# A nanobody against transcription-repair coupling factor

Target, a Chitinophagaceae transcription-repair coupling factor (possibly a single domain): MELKNSFVHHVYFWLKNPESKEDLQKLVEGLQVLSVVKEIKAFHIGKPAPTNREVIDSSYAVSWLNVFETEEDERIYQSHPLHLKFIADYSMLWQKVIVYDSLQF

Starting nanobody: QVQLVESGGGLVQAGGSLRLSCTASGYGYRPVMRAWYRQAPGKERELVAAIFSGGTIIYADSVKGRFTISRDNTKNTVSLQMDSLKPEDTAVYYCNALNIDLRERVLLVFWGQGTQVTVSS

Predicted starting complex, target first:
């Protein structure tokens, strides 16, 4: 089934302490709270899959995939109080974050 | 590279005030958030206050009404005014920065070395 009329916001997190299971669990729990933002049409909170092809970058700790209906909904999400609170509470755990935004063709 | 230098910590009696300051140096970044965290002995590091580049401010419930975060963009400095201090506020206070790295086009997190605040009864 194809995602239609969608804006995809996909975030990859690297942790400062990548061996810390506690820090990983905290980040995942923070994302679970963040996922209640009504503008998020669908989401996925993931870890690197156990795949080994040379083109696969599995160096991240958490993958945060979001589907919005529109670019405006993603903009509302960006300034949403829950999103800002998430950043304030959990960015202490991060080493690096990379973001990929995409629109349907 | 970004470096954060804190100052202003020290010993103060309960009910007193301190002002912490943090100056960021370096080039090639755009600020997203500046924050103060604290860590008491035997406890986890916790958020005290954050200020976002868009102006939104967040405080921990335990400090609301007593602490004020502010920034001076011309000096690249974030400050924490701490009033009505309590012994429970005793901790090492850390300056924190969340930046867009303009060269790598990623978000990066930086920490200061910390400054001790001790509040005696």
């Amino acid at each position: 089934m194809e995602l239609k009329n969608s804006f995809v916001h996909h975030v990859y997190f690297w942790l400062k302490n990548p061996e810390s299971k506690e820090d990983l669990q905290k980040l995942v729990e923070g994302l679970q709270v963040l996922s209640v933002v009504k503008e998020i049409k669908a989401f996925h909170i993931g870890k690197p899959a156990p795949t080994n092809r040379e083109v696969i970058d599995s160096s991240y700790a958490v993958s945060w995939l979001n589907v919005f209906e529109t670019e405006e909904d993603e903009r509302i999400y960006q300034s949403h109080p829950l999103h800002l609170k998430f950043i304030a509470d959990y960015s202490m755990l991060w080493q690096k974050v990379i973001v990929y935004d995409s629109l349907q063709f | 590279q970004v470096q954060l230098v804190e100052s202003g910590g020290g010993l103060v009696q309960a009910g007193g005030s301190l002002r912490l300051s943090c100056t960021a140096s370096g080039y090639g970044y755009r600020p997203v958030m500046r924050a103060w965290y604290r860590q008491a002995p035997g406890k986890e590091r916790e958020l005290v206050a954050a200020i976002f580049s868009g102006g939104t401010i967040i405080y921990a419930d335990s400090v609301k009404g007593r602490f004020t975060i502010s920034r001076d963009n011309t000096k690249n400095t974030v400050s924490l005014q701490m009033d009505s201090l309590k012994p429970e506020d005793t901790a090492v206070y850390y300056c924190n920065a969340l930046n867009i790295d303009l060269r790598e086009r990623v978000l990066l997190v930086f920490w200061g070395q910390g400054t001790q605040v001790t509040v005696s009864s």

The site combines a helical surface, including target Leu84, Ile87, Ala88 and Met92, with target Trp94 and the strand that follows it. The nanobody's CDR1 and CDR2 loops and framework cover the helical part, while CDR3 runs along the strand.

Numbering is sequential along each chain rather than by an antibody scheme, and all mutations are in the binder. Every structure and outcome here is computed, and none has been confirmed by experiment. Each variant is built on the best design so far, the incumbent.

## Around target Trp94 and the helical surface

Val109→Phe enlarges a CDR3 residue that rests against target Trp94. Predicted affinity falls sharply, and no reliable binding pose emerges. The ring may be too bulky for this spot beside the target backbone.

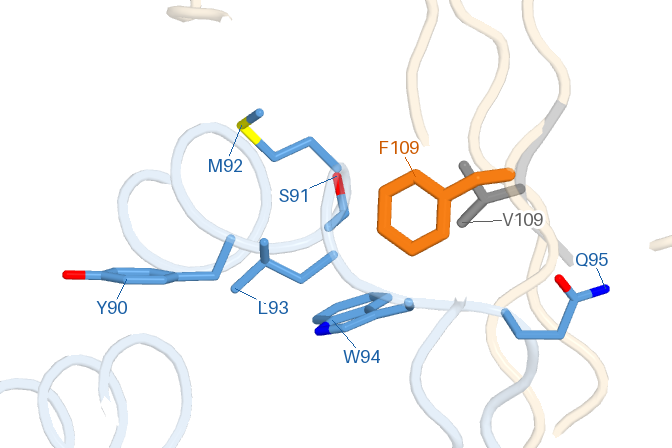
Val109→Phe overlaid on the incumbent's pose, with the old side chain gray, the new one orange and target Tyr90 through Gln95 blue. The close-ups each come from a single predicted structure, whose polar contacts are dashed; only those that persist from model to model count as bonds in the text.

Leu98→Ile reshapes another CDR3 contact with target Trp94. The variant ranks far worse and cannot be placed with confidence. Size and hydrophobicity hardly change, so branching next to the backbone is a likely problem.

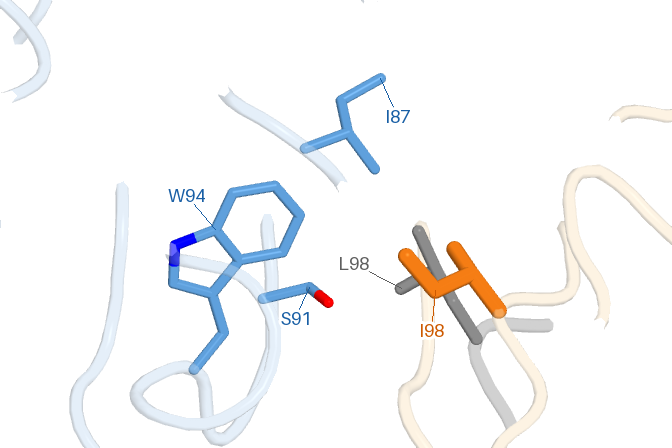
Leu98→Ile beside target Ile87, Ser91 and Trp94.

Phe52→Ile/Leu108→Val shrinks a CDR2 residue covering target Leu84, Ile87 and Ala88, and a CDR3 residue touching target Lys96. The modelled interface deteriorates severely, leaving the pose uncertain. Lost hydrophobic coverage at either position could be responsible.

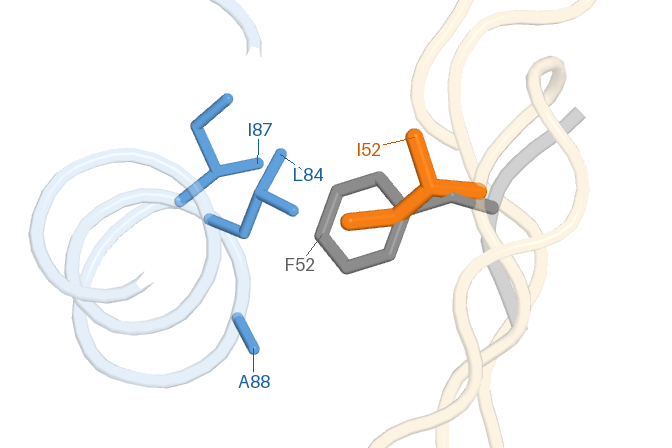
Phe52→Ile with target Leu84, Ile87 and Ala88.

Ile58→Lys/Leu107→Ile alters a CDR2 contact with target Leu84 and Lys85, and a CDR3 residue that both touches target Val97 and hydrogen-bonds to it backbone to backbone. This is a far poorer predicted binder, with no dependable pose. Lysine may repel target Lys85, or isoleucine may disturb the strand pairing.

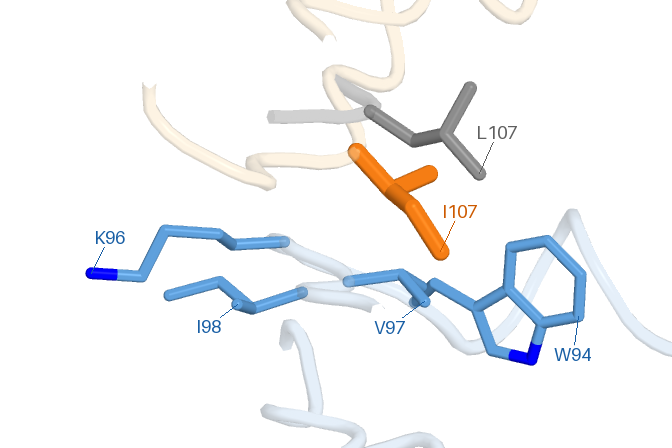
Leu107→Ile on the incumbent's pose, near target Trp94, Lys96, Val97 and Ile98.

Met33→Trp/Leu98→Tyr puts aromatic rings where the old side chains meet target Ala88 and Trp94, respectively. Predicted affinity falls steeply, and the docking is unresolved. Crowding or a buried hydroxyl is plausible, but neither mutation can be singled out.

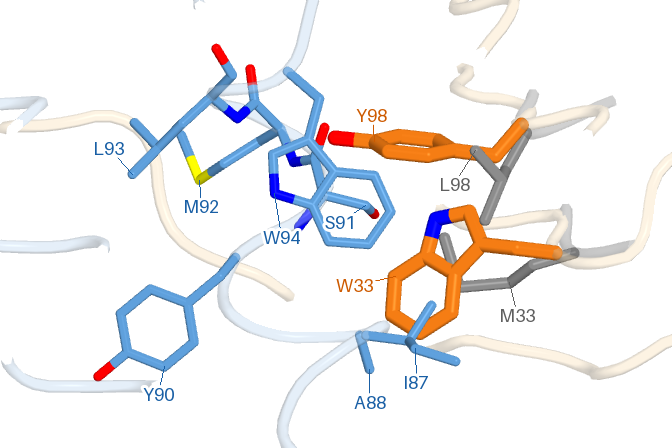
Met33→Trp/Leu98→Tyr on the incumbent's pose, with target residues including Ile87, Ala88 and Trp94.

Ala50→Leu extends a CDR2 side chain that only grazes target Ala88. It ranks far worse, without a trustworthy pose. There is probably too little room for leucine.

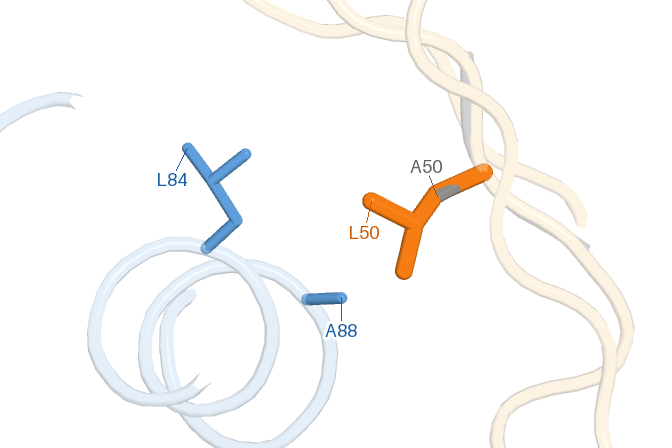
Ala50→Leu on the incumbent's pose, facing target Leu84 and Ala88.

Met33→Ser/Val109→Asn makes polar the residues that touch target Ala88 and Trp94, respectively. The variant is a poorer predicted binder. Binder Asn109 hydrogen-bonds to the backbone of target Ser91, but binder Ser33 finds no stable partner. Binder Arg45 also loses target Met92, and binder Phe52 loses target Ala88, suggesting a looser fit over the helical surface.

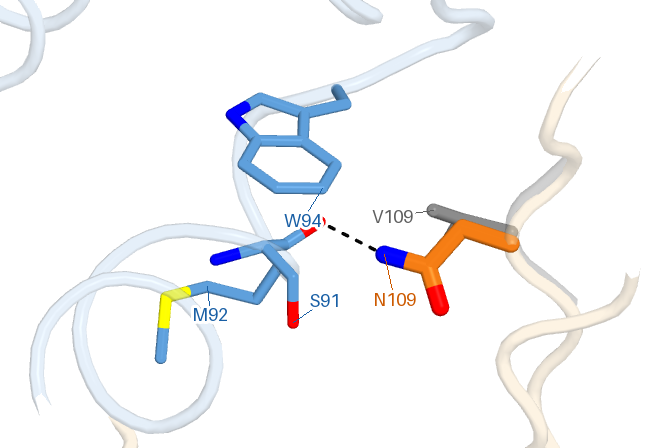
Val109→Asn beside target Ser91, Met92 and Trp94.

## The strand side and the CDR2 patch

Thr56→Asp/Leu108→Phe changes residues lying against target Leu84 and Lys96, respectively. The modelled interface deteriorates greatly, and no new contacts can be assigned. A charge beside the target leucine could be costly, as could the larger ring by the strand.

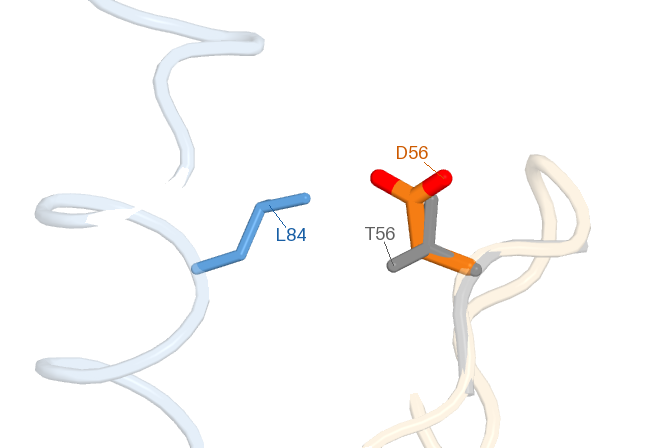
Thr56→Asp on the incumbent's pose, next to target Leu84.

Arg105→Lys/Val106→Pro replaces a CDR3 arginine with no lasting target contact and a valine touching target Lys96 and Ile98. The pair ranks far worse and yields no clear pose. Proline may distort the backbone just before binder Leu107 pairs with the target strand.

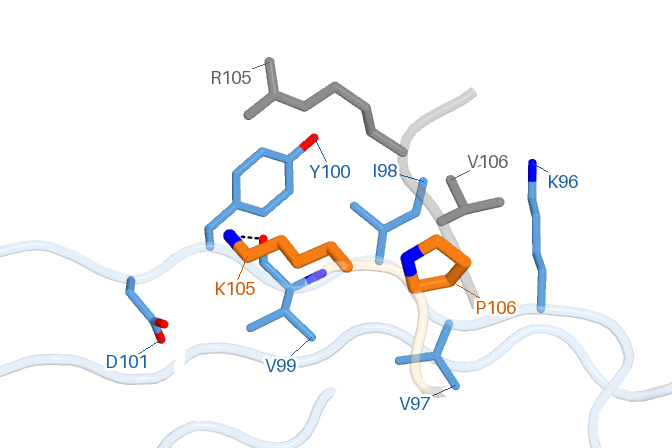
Arg105→Lys/Val106→Pro along target Lys96 through Asp101.

Val106→Glu brings an acid to the same contact with target Lys96 and Ile98. Predicted affinity falls heavily, and the pose is too uncertain to show a salt bridge. Stripping water from a carboxylate near target Ile98 may cost more than the neighbouring lysine repays.

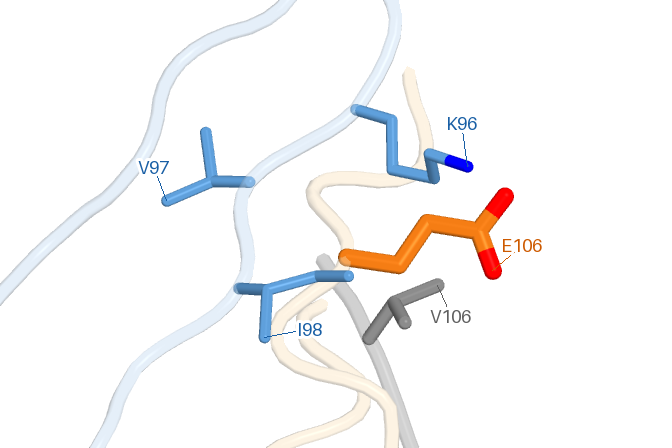
Val106→Glu on the incumbent's pose, with target Lys96, Val97 and Ile98.

Ala50→Ser adds a hydroxyl at the marginal contact with target Ala88. The result is a much poorer predicted binder that cannot be reliably docked. Together with the leucine variant, this suggests the position needs to be both small and nonpolar.

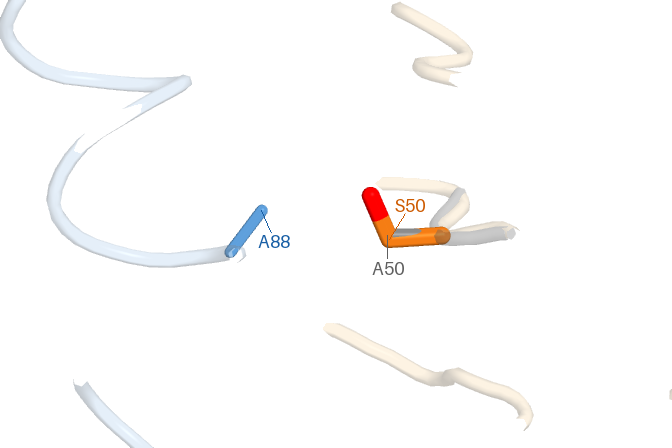
Ala50→Ser on the incumbent's pose, opposite target Ala88.

Met33→Arg/Asn99→Glu puts charges at the CDR1 contact with target Ala88 and at a CDR3 position with no regular target partner. The variant ranks far worse, its placement unresolved. Burying arginine against a nonpolar patch is one possible cause, though the glutamate may contribute.

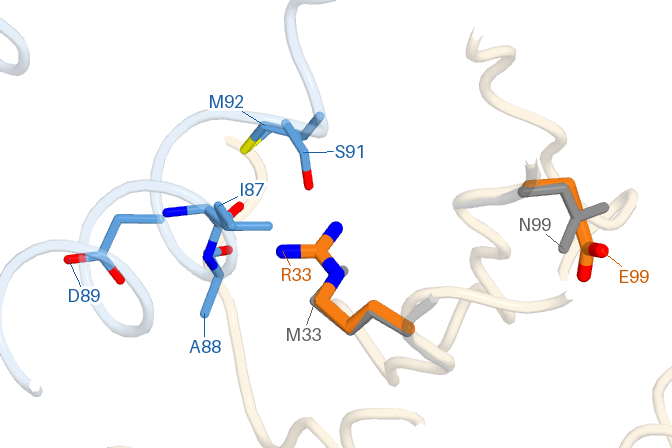
Met33→Arg/Asn99→Glu on the incumbent's pose, near target Ile87, Ala88, Asp89, Ser91 and Met92.

Phe52→Ile/Thr56→Ser trims two residues touching target Leu84, the phenylalanine also reaching target Ile87 and Ala88. The modelled interface deteriorates sharply, with no credible pose. Both variants lacking this ring fare badly, which suggests it matters, although neither isolates it. The starting design is still the incumbent.

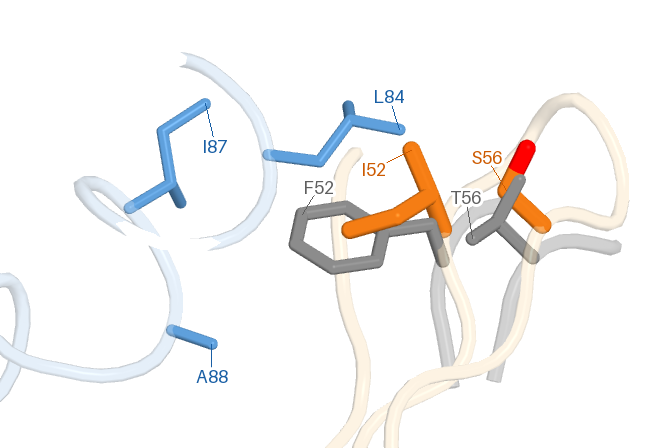
Phe52→Ile/Thr56→Ser with target Leu84, Ile87 and Ala88.

## CDR1 and CDR3, from helix to strand

Pro31→Thr/Val109→Asn changes a CDR1 proline with no persistent target contact and the valine against target Trp94. Predicted affinity rises, and this variant becomes the incumbent. Binder Asn109 hydrogen-bonds to the backbones of target Ser91 and Trp94, while binder Thr31 has no stable partner and binder Phe52 loses target Ala88.

The new bonds plausibly help, but the same asparagine ranks worse alongside Met33→Ser. The difference could lie in keeping the methionine, freeing CDR1 from proline, or both.

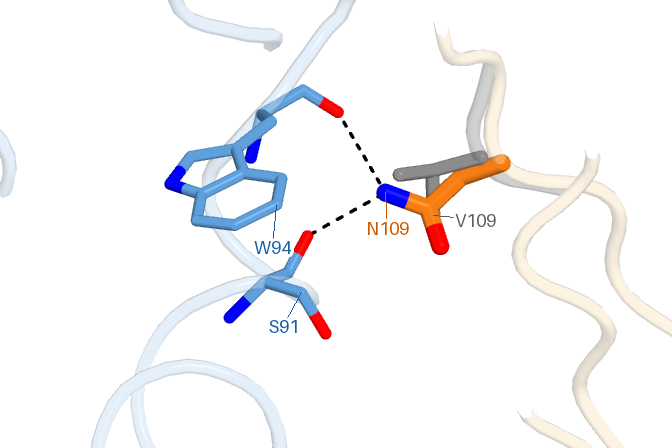
Val109→Asn with target Ser91 and Trp94.

Val32→Tyr enlarges a CDR1 residue that does not consistently reach the target. The variant is a better predicted binder and is carried forward. The tyrosine settles against target Ile87, probably covering hydrophobic surface that valine is too short to reach.

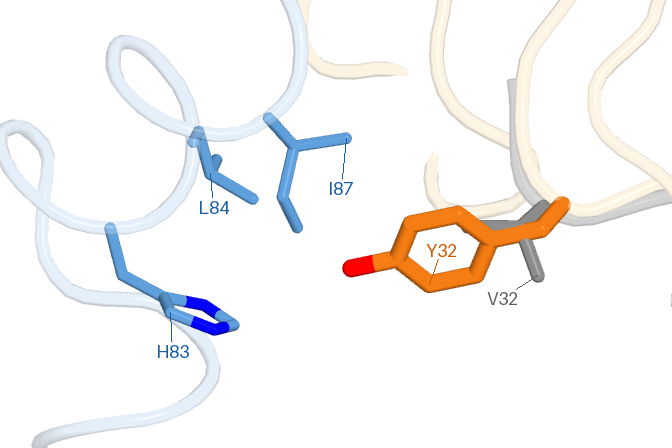
Val32→Tyr beside target His83, Leu84 and Ile87.

Asn99→Leu/Val106→Ala replaces the asparagine lacking a regular target partner and the valine on target Lys96 and Ile98. It ranks better, and both mutations join the incumbent. Binder Ala106 keeps only target Lys96, and binder Leu99 gains no lasting contact, so the contacts do not explain the gain. The earlier losses with proline and glutamate therefore seem unlikely to reflect a need for valine's bulk.

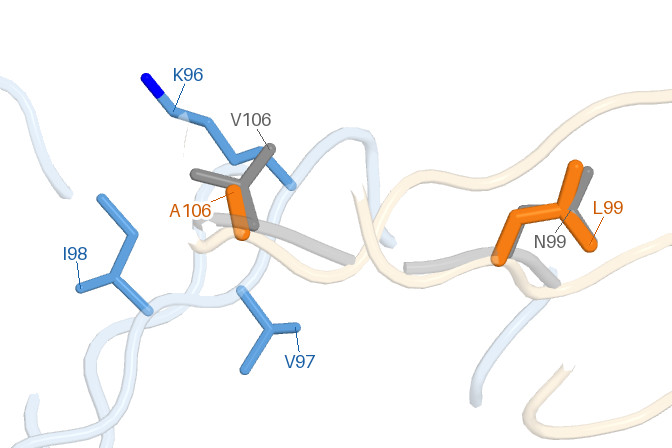
Asn99→Leu/Val106→Ala with target Lys96, Val97 and Ile98.

Leu98→Phe introduces a ring where leucine now touches target Ser91 and Trp94. The modelled interface improves, giving a new incumbent. The ring spans target Ile87, Trp94 and Val97. Binder Met33 gains target Ile87, and binder Asn109 adds a hydrogen bond to target Ser91 and a backbone pairing with target Gln95. Binder Glu44 no longer sits near the like-charged target Glu22.

A flat, nonpolar ring seems to fill the space between helix and strand better than leucine or isoleucine. The earlier tyrosine variant differs in its hydroxyl, its accompanying Met33→Trp and its background, any of which could explain the contrast.

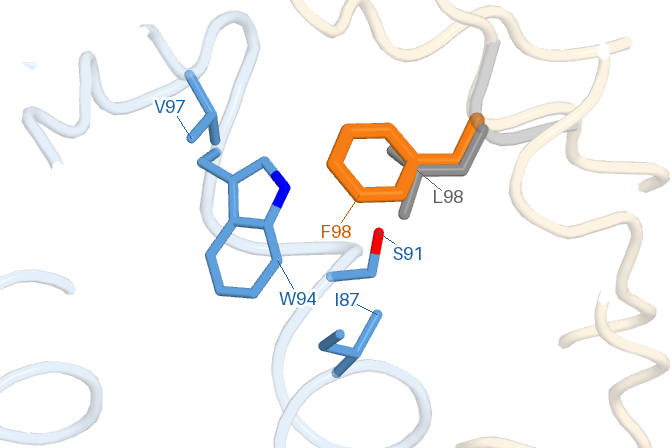
Leu98→Phe among target Ile87, Ser91, Trp94 and Val97.

## The whole interface

The best design carries Pro31→Thr/Val32→Tyr/Leu98→Phe/Asn99→Leu/Val106→Ala/Val109→Asn. It ranks far better than the start, and its interface is confidently predicted.

Final nanobody: QVQLVESGGGLVQAGGSLRLSCTASGYGYRTYMRAWYRQAPGKERELVAAIFSGGTIIYADSVKGRFTISRDNTKNTVSLQMDSLKPEDTAVYYCNAFLIDLRERALLNFWGQGTQVTVSS

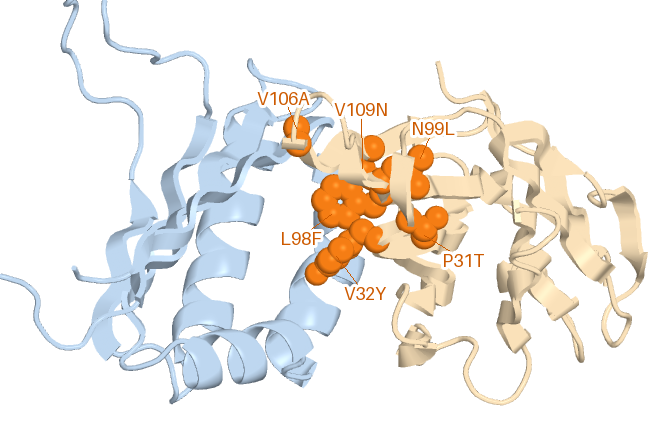
The final complex, with the target pale blue, the binder pale orange and side chains that differ from the start as orange spheres.

The predictions favor a binder that covers the target's helical surface with nonpolar side chains and hydrogen-bonds along its strand. Binder Tyr32 and Phe98 have the clearest support, since each helps as a single mutation, and they join binder Met33 and Phe52 around target Ile87. Binder Leu107 and Asn109 pair with the target backbone, with the asparagine's benefit seen only in combination. Framework Tyr37 and Trp111 retain their contacts with target Met92, and binder Glu44 its salt bridge with target Lys26.

On the binder, the predictions also favor alanine at 50 and accept it at 106. They disfavor bulk or polarity at 50, isoleucine at 98, glutamate at 106 and phenylalanine at 109. Less directly, through paired mutations, they argue against replacing Met33 or Phe52, adding charge over the helical surface, or placing proline beside the paired strand.